User: What is the target, and where does the binder sit on it?

Reply: It is a DUF1643 domain-containing protein from Actinomycetota. The binder, a 120-residue nanobody, is modelled against a mostly helical patch with adjoining loops. Every structure and binding outcome here comes from prediction rather than measurement.

User: The target sequence is: MTETSAGPWGEASATFSDDRVYRYVLTRTWDVALPSVNFLMLNPSTADAFQLDPTNRRCVGFAQRWGYGSMVTTNIFAFRSTDPVGLRTAADAVGPENDDAILSAAMNADLVIAAWGTHGELQGRGKAVREMLGGAGIALHALRLTKAGHPGHPLYVAGDTLPTTWT

The starting nanobody is: QVQLVESGGALVQPGGSLRLSCAASGFTYSTNVTTWYRQAPGKEREWVAAILYRGSSTSYEDSVKGRFTISRDDARNTVYLQMNSLKPEDTAVYYCARLQIRGNTVDTYWGQGTQVTVSS

Predicted starting complex, target first:
Amino acid sequence: MTETSAGPWGEASATFSDDRVYRYVLTRTWDVALPSVNFLMLNPSTADAFQLDPTNRRCVGFAQRWGYGSMVTTNIFAFRSTDPVGLRTAADAVGPENDDAILSAAMNADLVIAAWGTHGELQGRGKAVREMLGGAGIALHALRLTKAGHPGHPLYVAGDTLPTTWT
Amino acid sequence: QVQLVESGGALVQPGGSLRLSCAASGFTYSTNVTTWYRQAPGKEREWVAAILYRGSSTSYEDSVKGRFTISRDDARNTVYLQMNSLKPEDTAVYYCARLQIRGNTVDTYWGQGTQVTVSS
């Protein structure tokens, strides 16, 4: 089910499972004439999807500086949890509609940023998502790679960072 | 057993059209993507177009946008690539591939390919 909100950061929409255990997609649009960017992160929090947390505020800032008019947030795990430890205890952390949501968002975006961090190693999920998107012909970018090769979280890079192709 | 069979490749003159087919059998109806690749002689295989099994999302390599259209017929479990305004540089063996996602595992299946030749 999809919910919408309007505010100073533009129009937002969020798509949830019927039981609200999963959030598959969060979209913010402030200029329909400009291209879109997809941020592909770890998992959604249990907080209100339409209030800008520090991570979402940072991502909007990046998108606007790069000349994008909308931002789509997807996650390698759709299970809503404030704590990454909750992903380990969930019966299905990915969510039954999440692979389709990831693919659809990435195929419709003009740029895809991987930003799921080190916890993306859980269950081999980050590798599977990278393989899935690679096979669909989608190039991934990252803001930064950790020493272990994980695509870094947006809060840990400078605000003037440019995305680079993740090879 | 999972099987993909391409057909429709032919010799055609520049500016002509062809429709390639990728018929699939043995697949489950899980999340998947069907993709066309091509490989010209002496070159690396390159991605051409993809279609998501659920919904209508499609994607194209820049050099084929506006000329090629990927589509599917779910009743026949077949994906098509309509190629219009063909150019000599479109000459290649065209392969379909299907990614099948099962949990955290991605399996990729390939067809045998079909030859497209664009020449006077």
């Amino acid at each position: 089910m999809t919910e919408t909100s309007a505010g100073p950061w533009g129009e937002a929409s969020a798509t949830f499972s019927d039981d609200r255990v999963y959030r598959y997609v969060l979209t913010r649009t402030w200029d329909v004439a400009l291209p879109s960017v997809n941020f592909l992160m770890l998992n959604p929090s249990t907080a209100d999807a339409f209030q800008l947390d520090p991570t979402n505020r940072r991502c909007v800032g990046f998108a606007q500086r790069w000349g994008y008019g909308s931002m789509v947030t997807t996650n390698i795990f759709a299970f809503r949890s404030t704590d990454p430890v909750g992903l380990r205890t969930a019966a299905d952390a990915v969510g039954p509609e999440n692979d389709d949501a990831i693919l659809s968002a990435a195929m419709n975006a003009d740029l895809v940023i991987a930003a799921w961090g080190t916890h993306g190693e859980l269950q081999g999920r980050g590798k599977a998502v990278r393989e899935m998107l690679g096979g669909a012909g989608i190039a991934l970018h990252a803001l930064r790679l950790t020493k272990a090769g994980h695509p870094g979280h947006p809060l840990y890079v400078a605000g003037d960072t440019l995305p680079t192709t993740w090879t | 057993q999972v099987q993909l069979v391409e057909s429709g490749g032919a010799l055609v003159q520049p500016g002509g059209s062809l429709r390639l087919s990728c018929a699939a059998s043995g697949f489950t109806y899980s999340t998947n993507v069907t993709t066309w690749y091509r490989q010209a002689p002496g070159k690396e295989r390159e991605w051409v177009a993809a279609i998501l099994y659920r919904g209508s999302s499609t994607s194209y390599e820049d050099s084929v946008k506006g000329r090629f259209t990927i589509s599917r017929d779910d009743a026949r479990n077949t994906v098509y690539l309509q190629m219009n305004s063909l150019k000599p540089e479109d000459t290649a063996v065209y392969y379909c591939a299907r990614l099948q996602i099962r949990g955290n595992t991605v399996d990729t299946y390939w067809g045998q390919g079909t030859q497209v030749t664009v020449s006077s």

How are variants compared?

Reply: Each round tests binder substitutions against the parent sequence, the best design so far, and only improvements carry forward. Numbering runs sequentially along each chain, not by an antibody scheme.

User: If the parent sequence acquires p.Thr35Ile, which way does binding move?

Reply: Sharply downward, the prediction says. The binder's Thr35, in CDR1, hydrogen-bonds to the backbone of target Gly135, and the variant has no reliable placement. Isoleucine lacks a hydroxyl and adds bulk, probably a poor match for so close an approach to backbone.

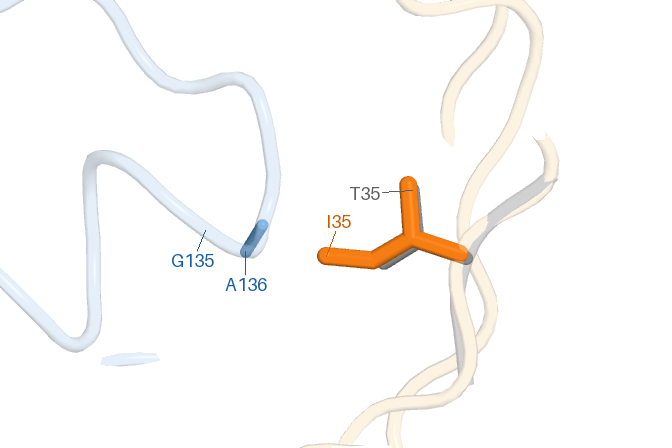
Here p.Thr35Ile is overlaid on the parent pose near target Gly135 and Ala136, with the old side chain gray, the new one orange and target residues blue. Only one of the repeated predictions is pictured each time, with dashes for its possible hydrogen bonds; the text follows the consensus of the predictions, so the two can differ.

User: Would a p.Ser57Leu variant lose its grip on the target?

Reply: No, its predicted grip stays about the same. In CDR2, Ser57 hydrogen-bonds to target Ser104 and Asn108 and touches Met107. Leucine only rests against that serine, so nonpolar contact may offset the lost bonds. The parent sequence keeps Ser57.

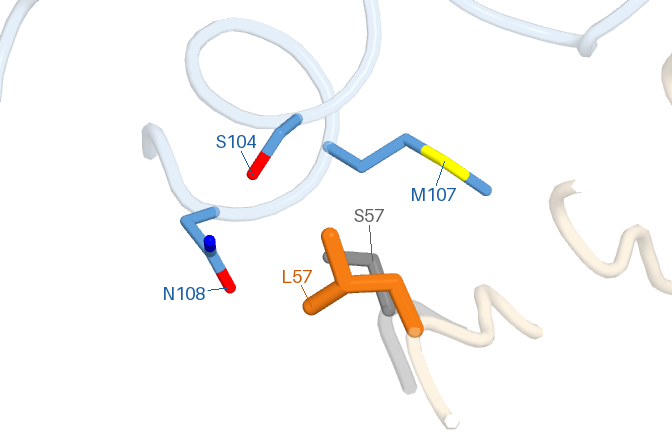
The p.Ser57Leu substitution is shown with target Ser104, Met107 and Asn108.

User: What are p.Ile51Leu and p.Leu52Phe together likely to do?

Reply: They are expected to diminish binding greatly. In CDR2, Ile51 only grazes target Met107, while Leu52 nestles against target Leu103 and Ser104. The variant finds no convincing fit. An aromatic ring may crowd that helix, but the two substitutions cannot be separated.

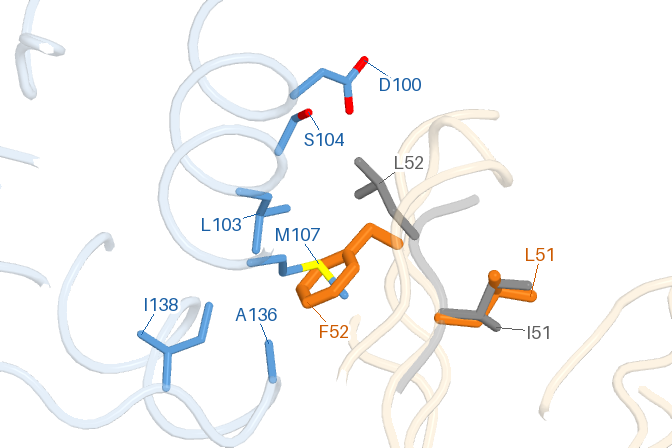
Both p.Ile51Leu and p.Leu52Phe are overlaid on the parent pose near target Leu103, Ser104 and Met107.

User: Would you keep or drop p.Val33Phe with p.Arg54Tyr?

Reply: Drop it; predicted binding suffers badly. The binder's Val33 sits against target Leu103 and Ala136, and its Arg54 forms a salt bridge with target Asp100. The pair enlarges one side chain and neutralizes the other, and either could explain why the variant's placement is uncertain.

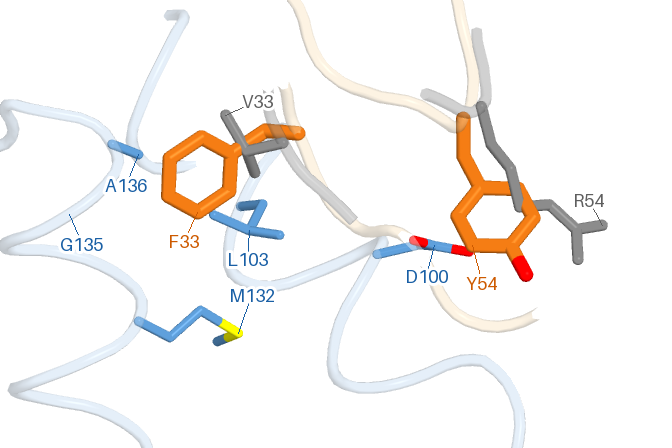
Both p.Val33Phe and p.Arg54Tyr are overlaid on the parent pose near target Asp100, Leu103 and Ala136.

User: Would p.Thr31Asp plus p.Leu99Ala be worth adopting?

Reply: No, computed binding declines steeply. The binder's Thr31 touches target Asp99, and its Leu99, in CDR3, lies against target Met132 and Gly135. No dependable complex emerges. Aspartate may repel its acidic neighbour, while alanine may leave a gap.

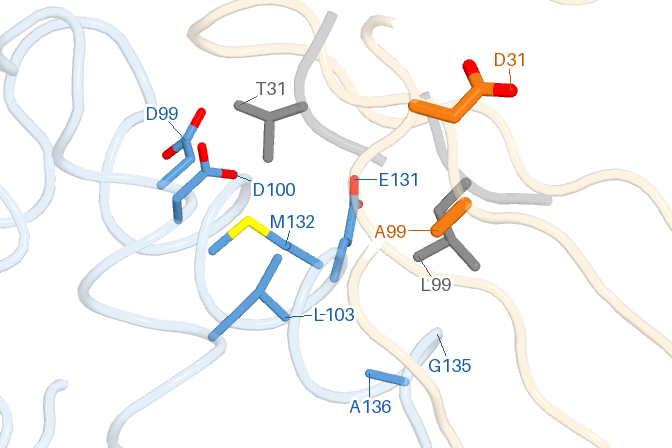
Both p.Thr31Asp and p.Leu99Ala appear with target Asp99, Asp100, Met132 and Gly135.

User: Is p.Val106Tyr an upgrade over the parent sequence?

Reply: No, it is a predicted downgrade. In CDR3, Val106 fits against target Ala128, Glu131 and Met132, along one helix. With tyrosine the binding position is unresolved, suggesting that this spot suits a compact side chain.

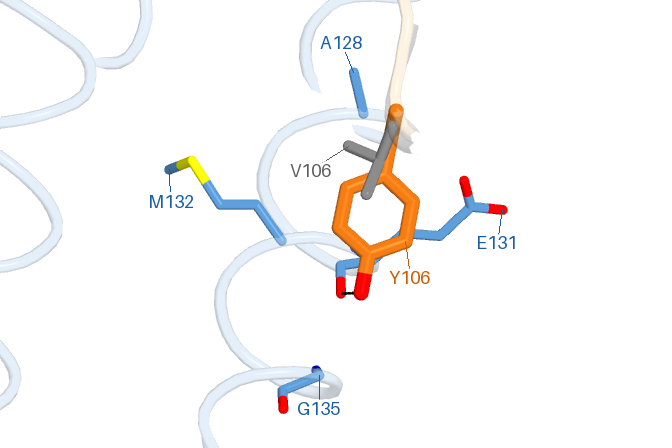
The p.Val106Tyr substitution is shown with target Ala128, Glu131 and Met132.

User: Suppose the parent sequence acquires p.Arg54Ser and p.Leu99Tyr. Where does binding go?

Reply: Upward, by prediction, so both carry forward. Ser54 gives up the salt bridge to target Asp100, and Tyr99 touches target Gly135 where leucine also reaches Met132. The binder's Ser57 loses its bond to target Asn108 too. These contact losses do not explain the gain.

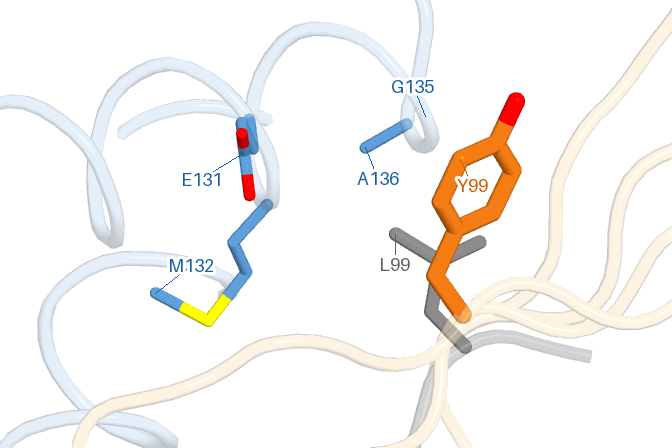
The p.Leu99Tyr substitution is shown with target Glu131, Met132, Gly135 and Ala136.

User: Would p.Asn32Tyr loosen the binder's grip?

Reply: No, the modelled grip tightens greatly, and Tyr32 joins the parent sequence. Neither residue at this CDR1 position touches the target steadily. Elsewhere, binder Ser57 regains its bond to target Asn108, and binder Ile101 reaches target Ala128. The effect may be indirect, perhaps through bracing the binding loops.

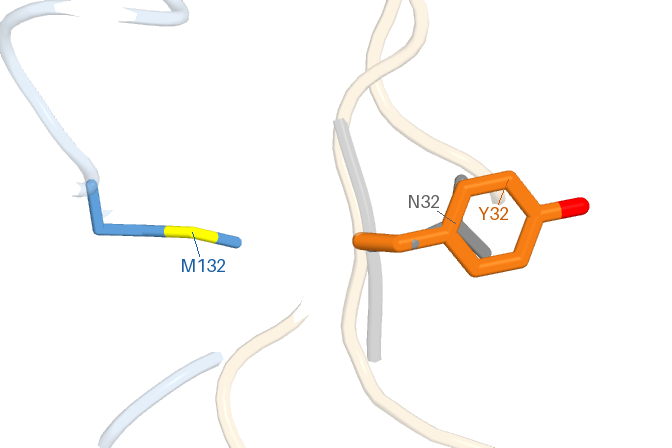
The p.Asn32Tyr substitution is shown with target Met132.

User: What is p.Val33Thr with p.Tyr53Asp likely to do?

Reply: Diminish binding severely, according to the prediction. Binder Val33 meets target Leu103 and Ala136, while binder Tyr53 touches and hydrogen-bonds to target Asp100. The variant cannot be placed reliably. Threonine brings polarity to a nonpolar patch and aspartate brings like charges together, so either may contribute.

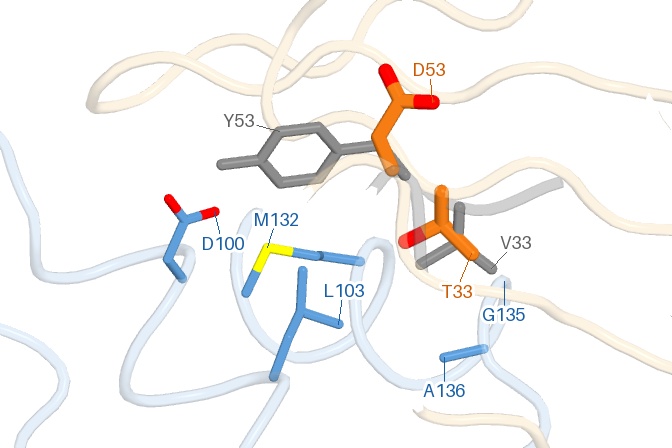
Both p.Val33Thr and p.Tyr53Asp appear with target Asp100, Leu103 and Ala136.

User: Keep or drop a variant with p.Leu52Tyr and p.Ser57Ile?

Reply: Drop it; expected binding is far weaker. Binder Leu52 contacts target Leu103 and Ser104, and binder Ser57 touches target Met107 and bonds to Asn108. Both replacements are bulkier and no clear docking emerges, possibly because they crowd the same helix.

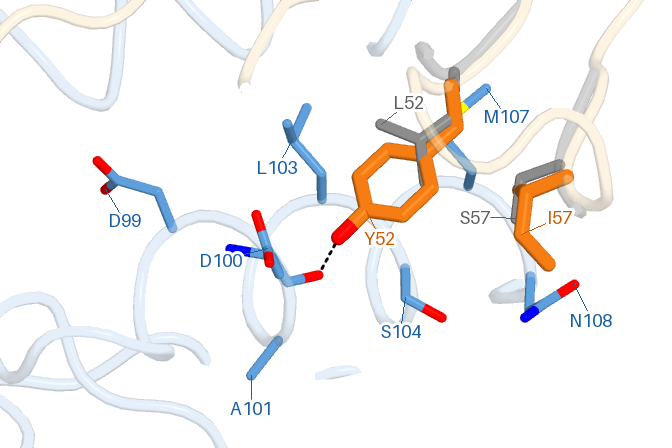
Both p.Leu52Tyr and p.Ser57Ile appear with target Leu103, Ser104, Met107 and Asn108.

User: Would p.Leu52Tyr be worth keeping alongside p.Val106Arg?

Reply: No, predicted binding falls a long way. Binder Leu52 against target Leu103 and binder Val106 against target Met132 are both aliphatic contacts. Larger, more polar replacements leave the complex in doubt. Tyrosine at 52 is a recurring suspect, but it is never tested alone.

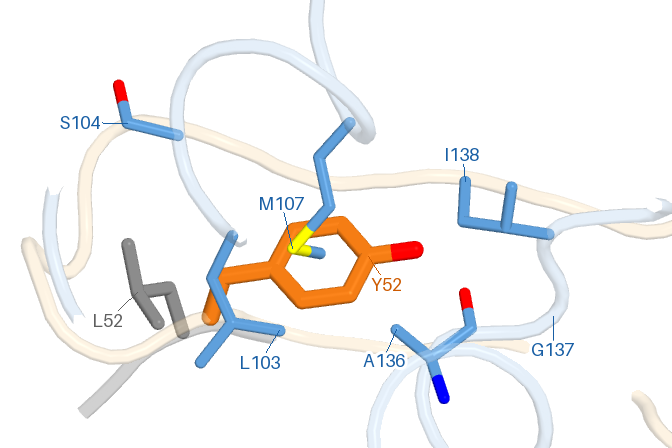
The p.Leu52Tyr substitution is overlaid on the parent pose near target Leu103, Ser104 and Met107.

User: Is the reversion p.Tyr99Leu an upgrade?

Reply: No, it is a large computed downgrade. Both residues lie against target Gly135, so the contacts do not explain the gap, though a flat ring may cover glycine's exposed backbone better. This round isolates position 99 and shows that tyrosine matters in the current parent sequence.

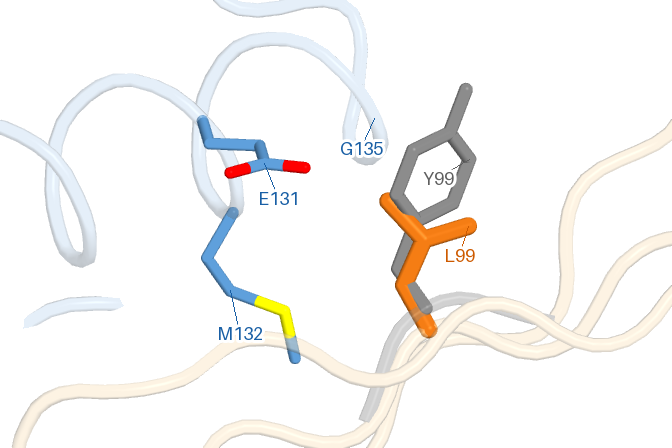
The p.Tyr99Leu substitution is shown with target Glu131, Met132 and Gly135.

User: With p.Tyr53Arg and p.Gly103Asn, which direction would binding move?

Reply: Far downward, in the model. Binder Tyr53 bonds to target Asp100, and Gly103 in CDR3 just brushes target Arg125. Neither replacement holds a steady contact, despite arginine's charge complementing the aspartate. The lost bond or the loss of glycine's flexibility could be responsible.

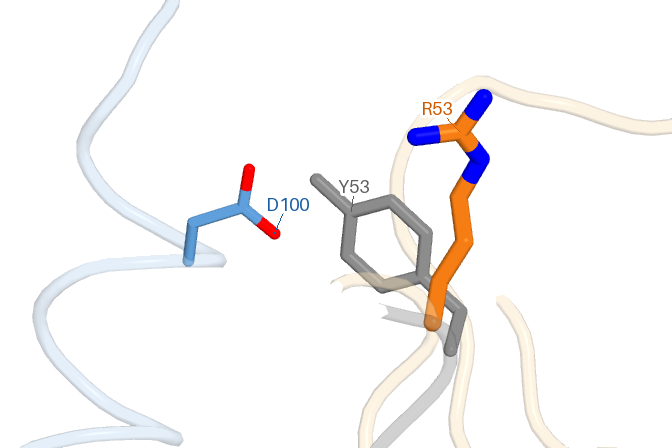
The p.Tyr53Arg substitution is shown with target Asp100.

User: Would a variant with p.Tyr53His and p.Ser57Glu lose grip?

Reply: No, its predicted grip tightens, and both enter the parent sequence. His53 preserves the hydrogen bond to target Asp100. Glu57 bonds to target Ser104 instead of Asn108, while lying against both and Met107. Binder Thr31 also gains contact with target Asp100. Glutamate's longer reach may help, but the credit belongs to the pair.

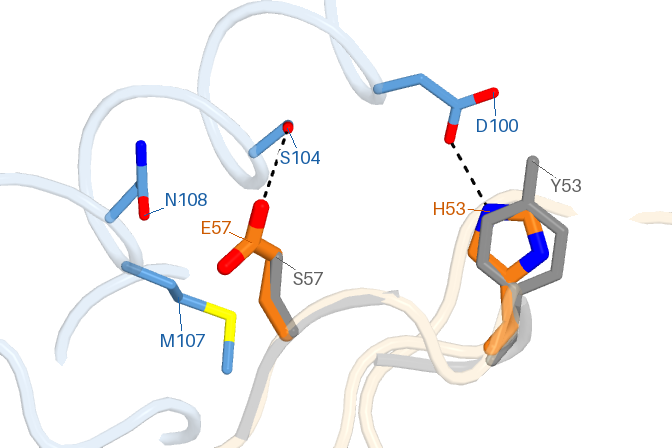
Both p.Tyr53His and p.Ser57Glu appear with target Asp100, Ser104, Met107 and Asn108.

User: What are p.Thr31Asp and p.Asn104Arg likely to do?

Reply: They are predicted to weaken binding drastically. Binder Thr31 touches target Asp99 and bonds to Asp100; binder Asn104 bonds to target Gln123 and touches Arg125. The variant has no trustworthy placement. Each substitution puts a charge beside a like charge, so repulsion is plausible at both ends.

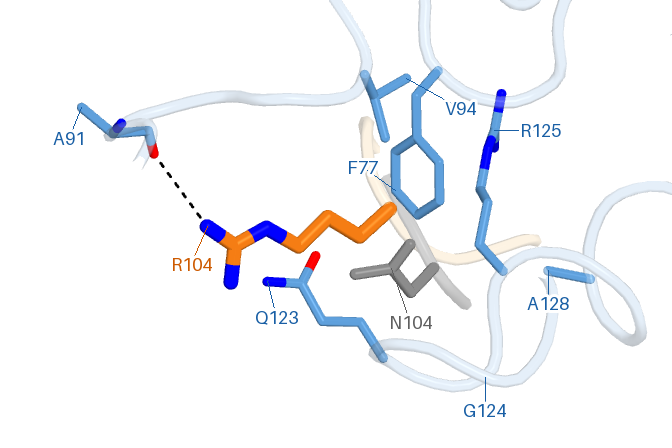
The p.Asn104Arg substitution is shown with target Gln123, Gly124 and Arg125.

User: Would you keep p.Glu57Phe or drop it?

Reply: Drop it; modelled binding suffers. Phenylalanine still touches target Ser104, Met107 and Asn108 but cannot hydrogen-bond to the serine. A rigid ring may suit this partly polar surface less well. Since leucine replaces serine here at no clear cost, hydrogen bonding is probably not the whole story.

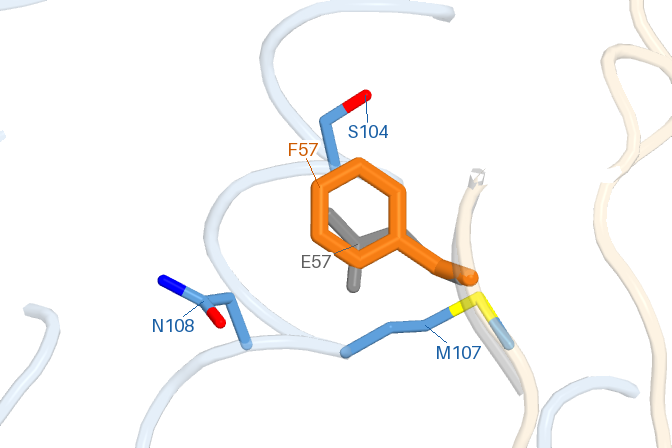
The p.Glu57Phe substitution is shown with target Ser104, Met107 and Asn108.

User: Would p.Leu52His with p.Ile101Asn be worth adopting?

Reply: No, expected binding declines heavily. Binder Leu52 meets target Leu103 and Ser104, and binder Ile101 meets target Asp99 and Met132. The variant settles into no convincing arrangement. Polar replacements probably cover the target's leucine and methionine poorly, though their separate effects are unknown.

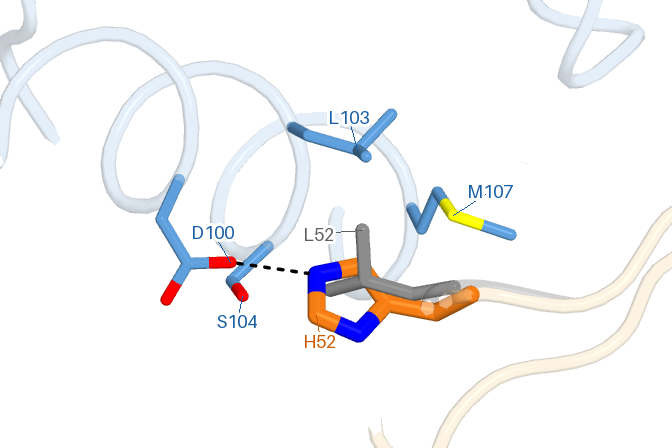
The p.Leu52His substitution is shown with target Asp100, Leu103, Ser104 and Met107.

User: Is p.Tyr99Asn an upgrade over the parent sequence?

Reply: No, it is a major predicted downgrade. Binder Tyr99 now rests on target Met132 and Gly135, whereas asparagine scarcely reaches the glycine. A new bond from binder Asn104 to the backbone of target Gln123 does not compensate. Together with the leucine result, this suggests a need for tyrosine's broad side chain.

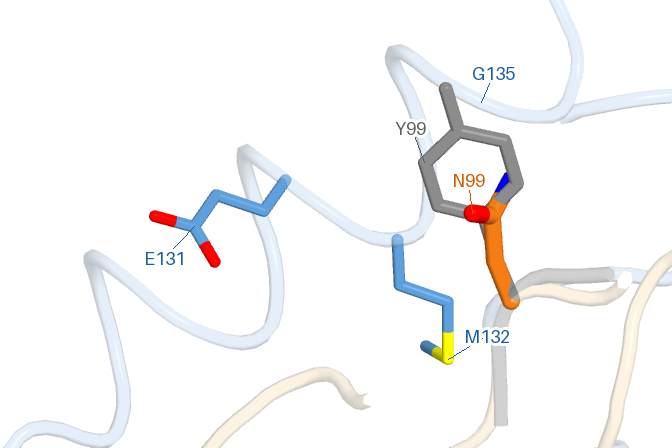
The p.Tyr99Asn substitution is shown with target Glu131, Met132 and Gly135.

User: Which design ranks best overall?

Reply: The one carrying p.Asn32Tyr, p.Tyr53His, p.Arg54Ser, p.Ser57Glu and p.Leu99Tyr. It is predicted to bind far better than the start, with a confidently modelled interface.

Its sequence is: QVQLVESGGALVQPGGSLRLSCAASGFTYSTYVTTWYRQAPGKEREWVAAILHSGSETSYEDSVKGRFTISRDDARNTVYLQMNSLKPEDTAVYYCARYQIRGNTVDTYWGQGTQVTVSS

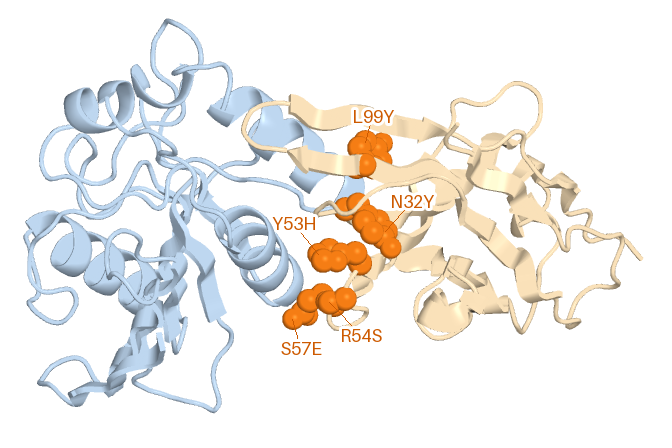
The whole final complex shows the target in pale blue and the binder in pale orange, with side chains that differ from the start as orange spheres.

User: What does this target want from a binder?

Reply: The predictions favor an aliphatic core: binder Val33 and Leu52 around target Leu103, and binder Ile101 and Val106 around target Met132. At target Gly135 they favor a backbone hydrogen bond from binder Thr35 and cover from binder Tyr99. The binder's Tyr32 helps too, apparently indirectly.

Around that core they favor polar partners: binder Thr31 and His53 for target Asp100, binder Glu57 for target Ser104, and binder Asn104 for target Gln123. The salt bridge from binder position 54 appears dispensable.

Single substitutions in the binder argue against isoleucine at 35, phenylalanine at 57, leucine or asparagine at 99, and tyrosine at 106. Paired ones suggest, less certainly, avoiding rings or polar groups at 33 and 52, acids at 31 and 53, and a positive charge facing target Arg125.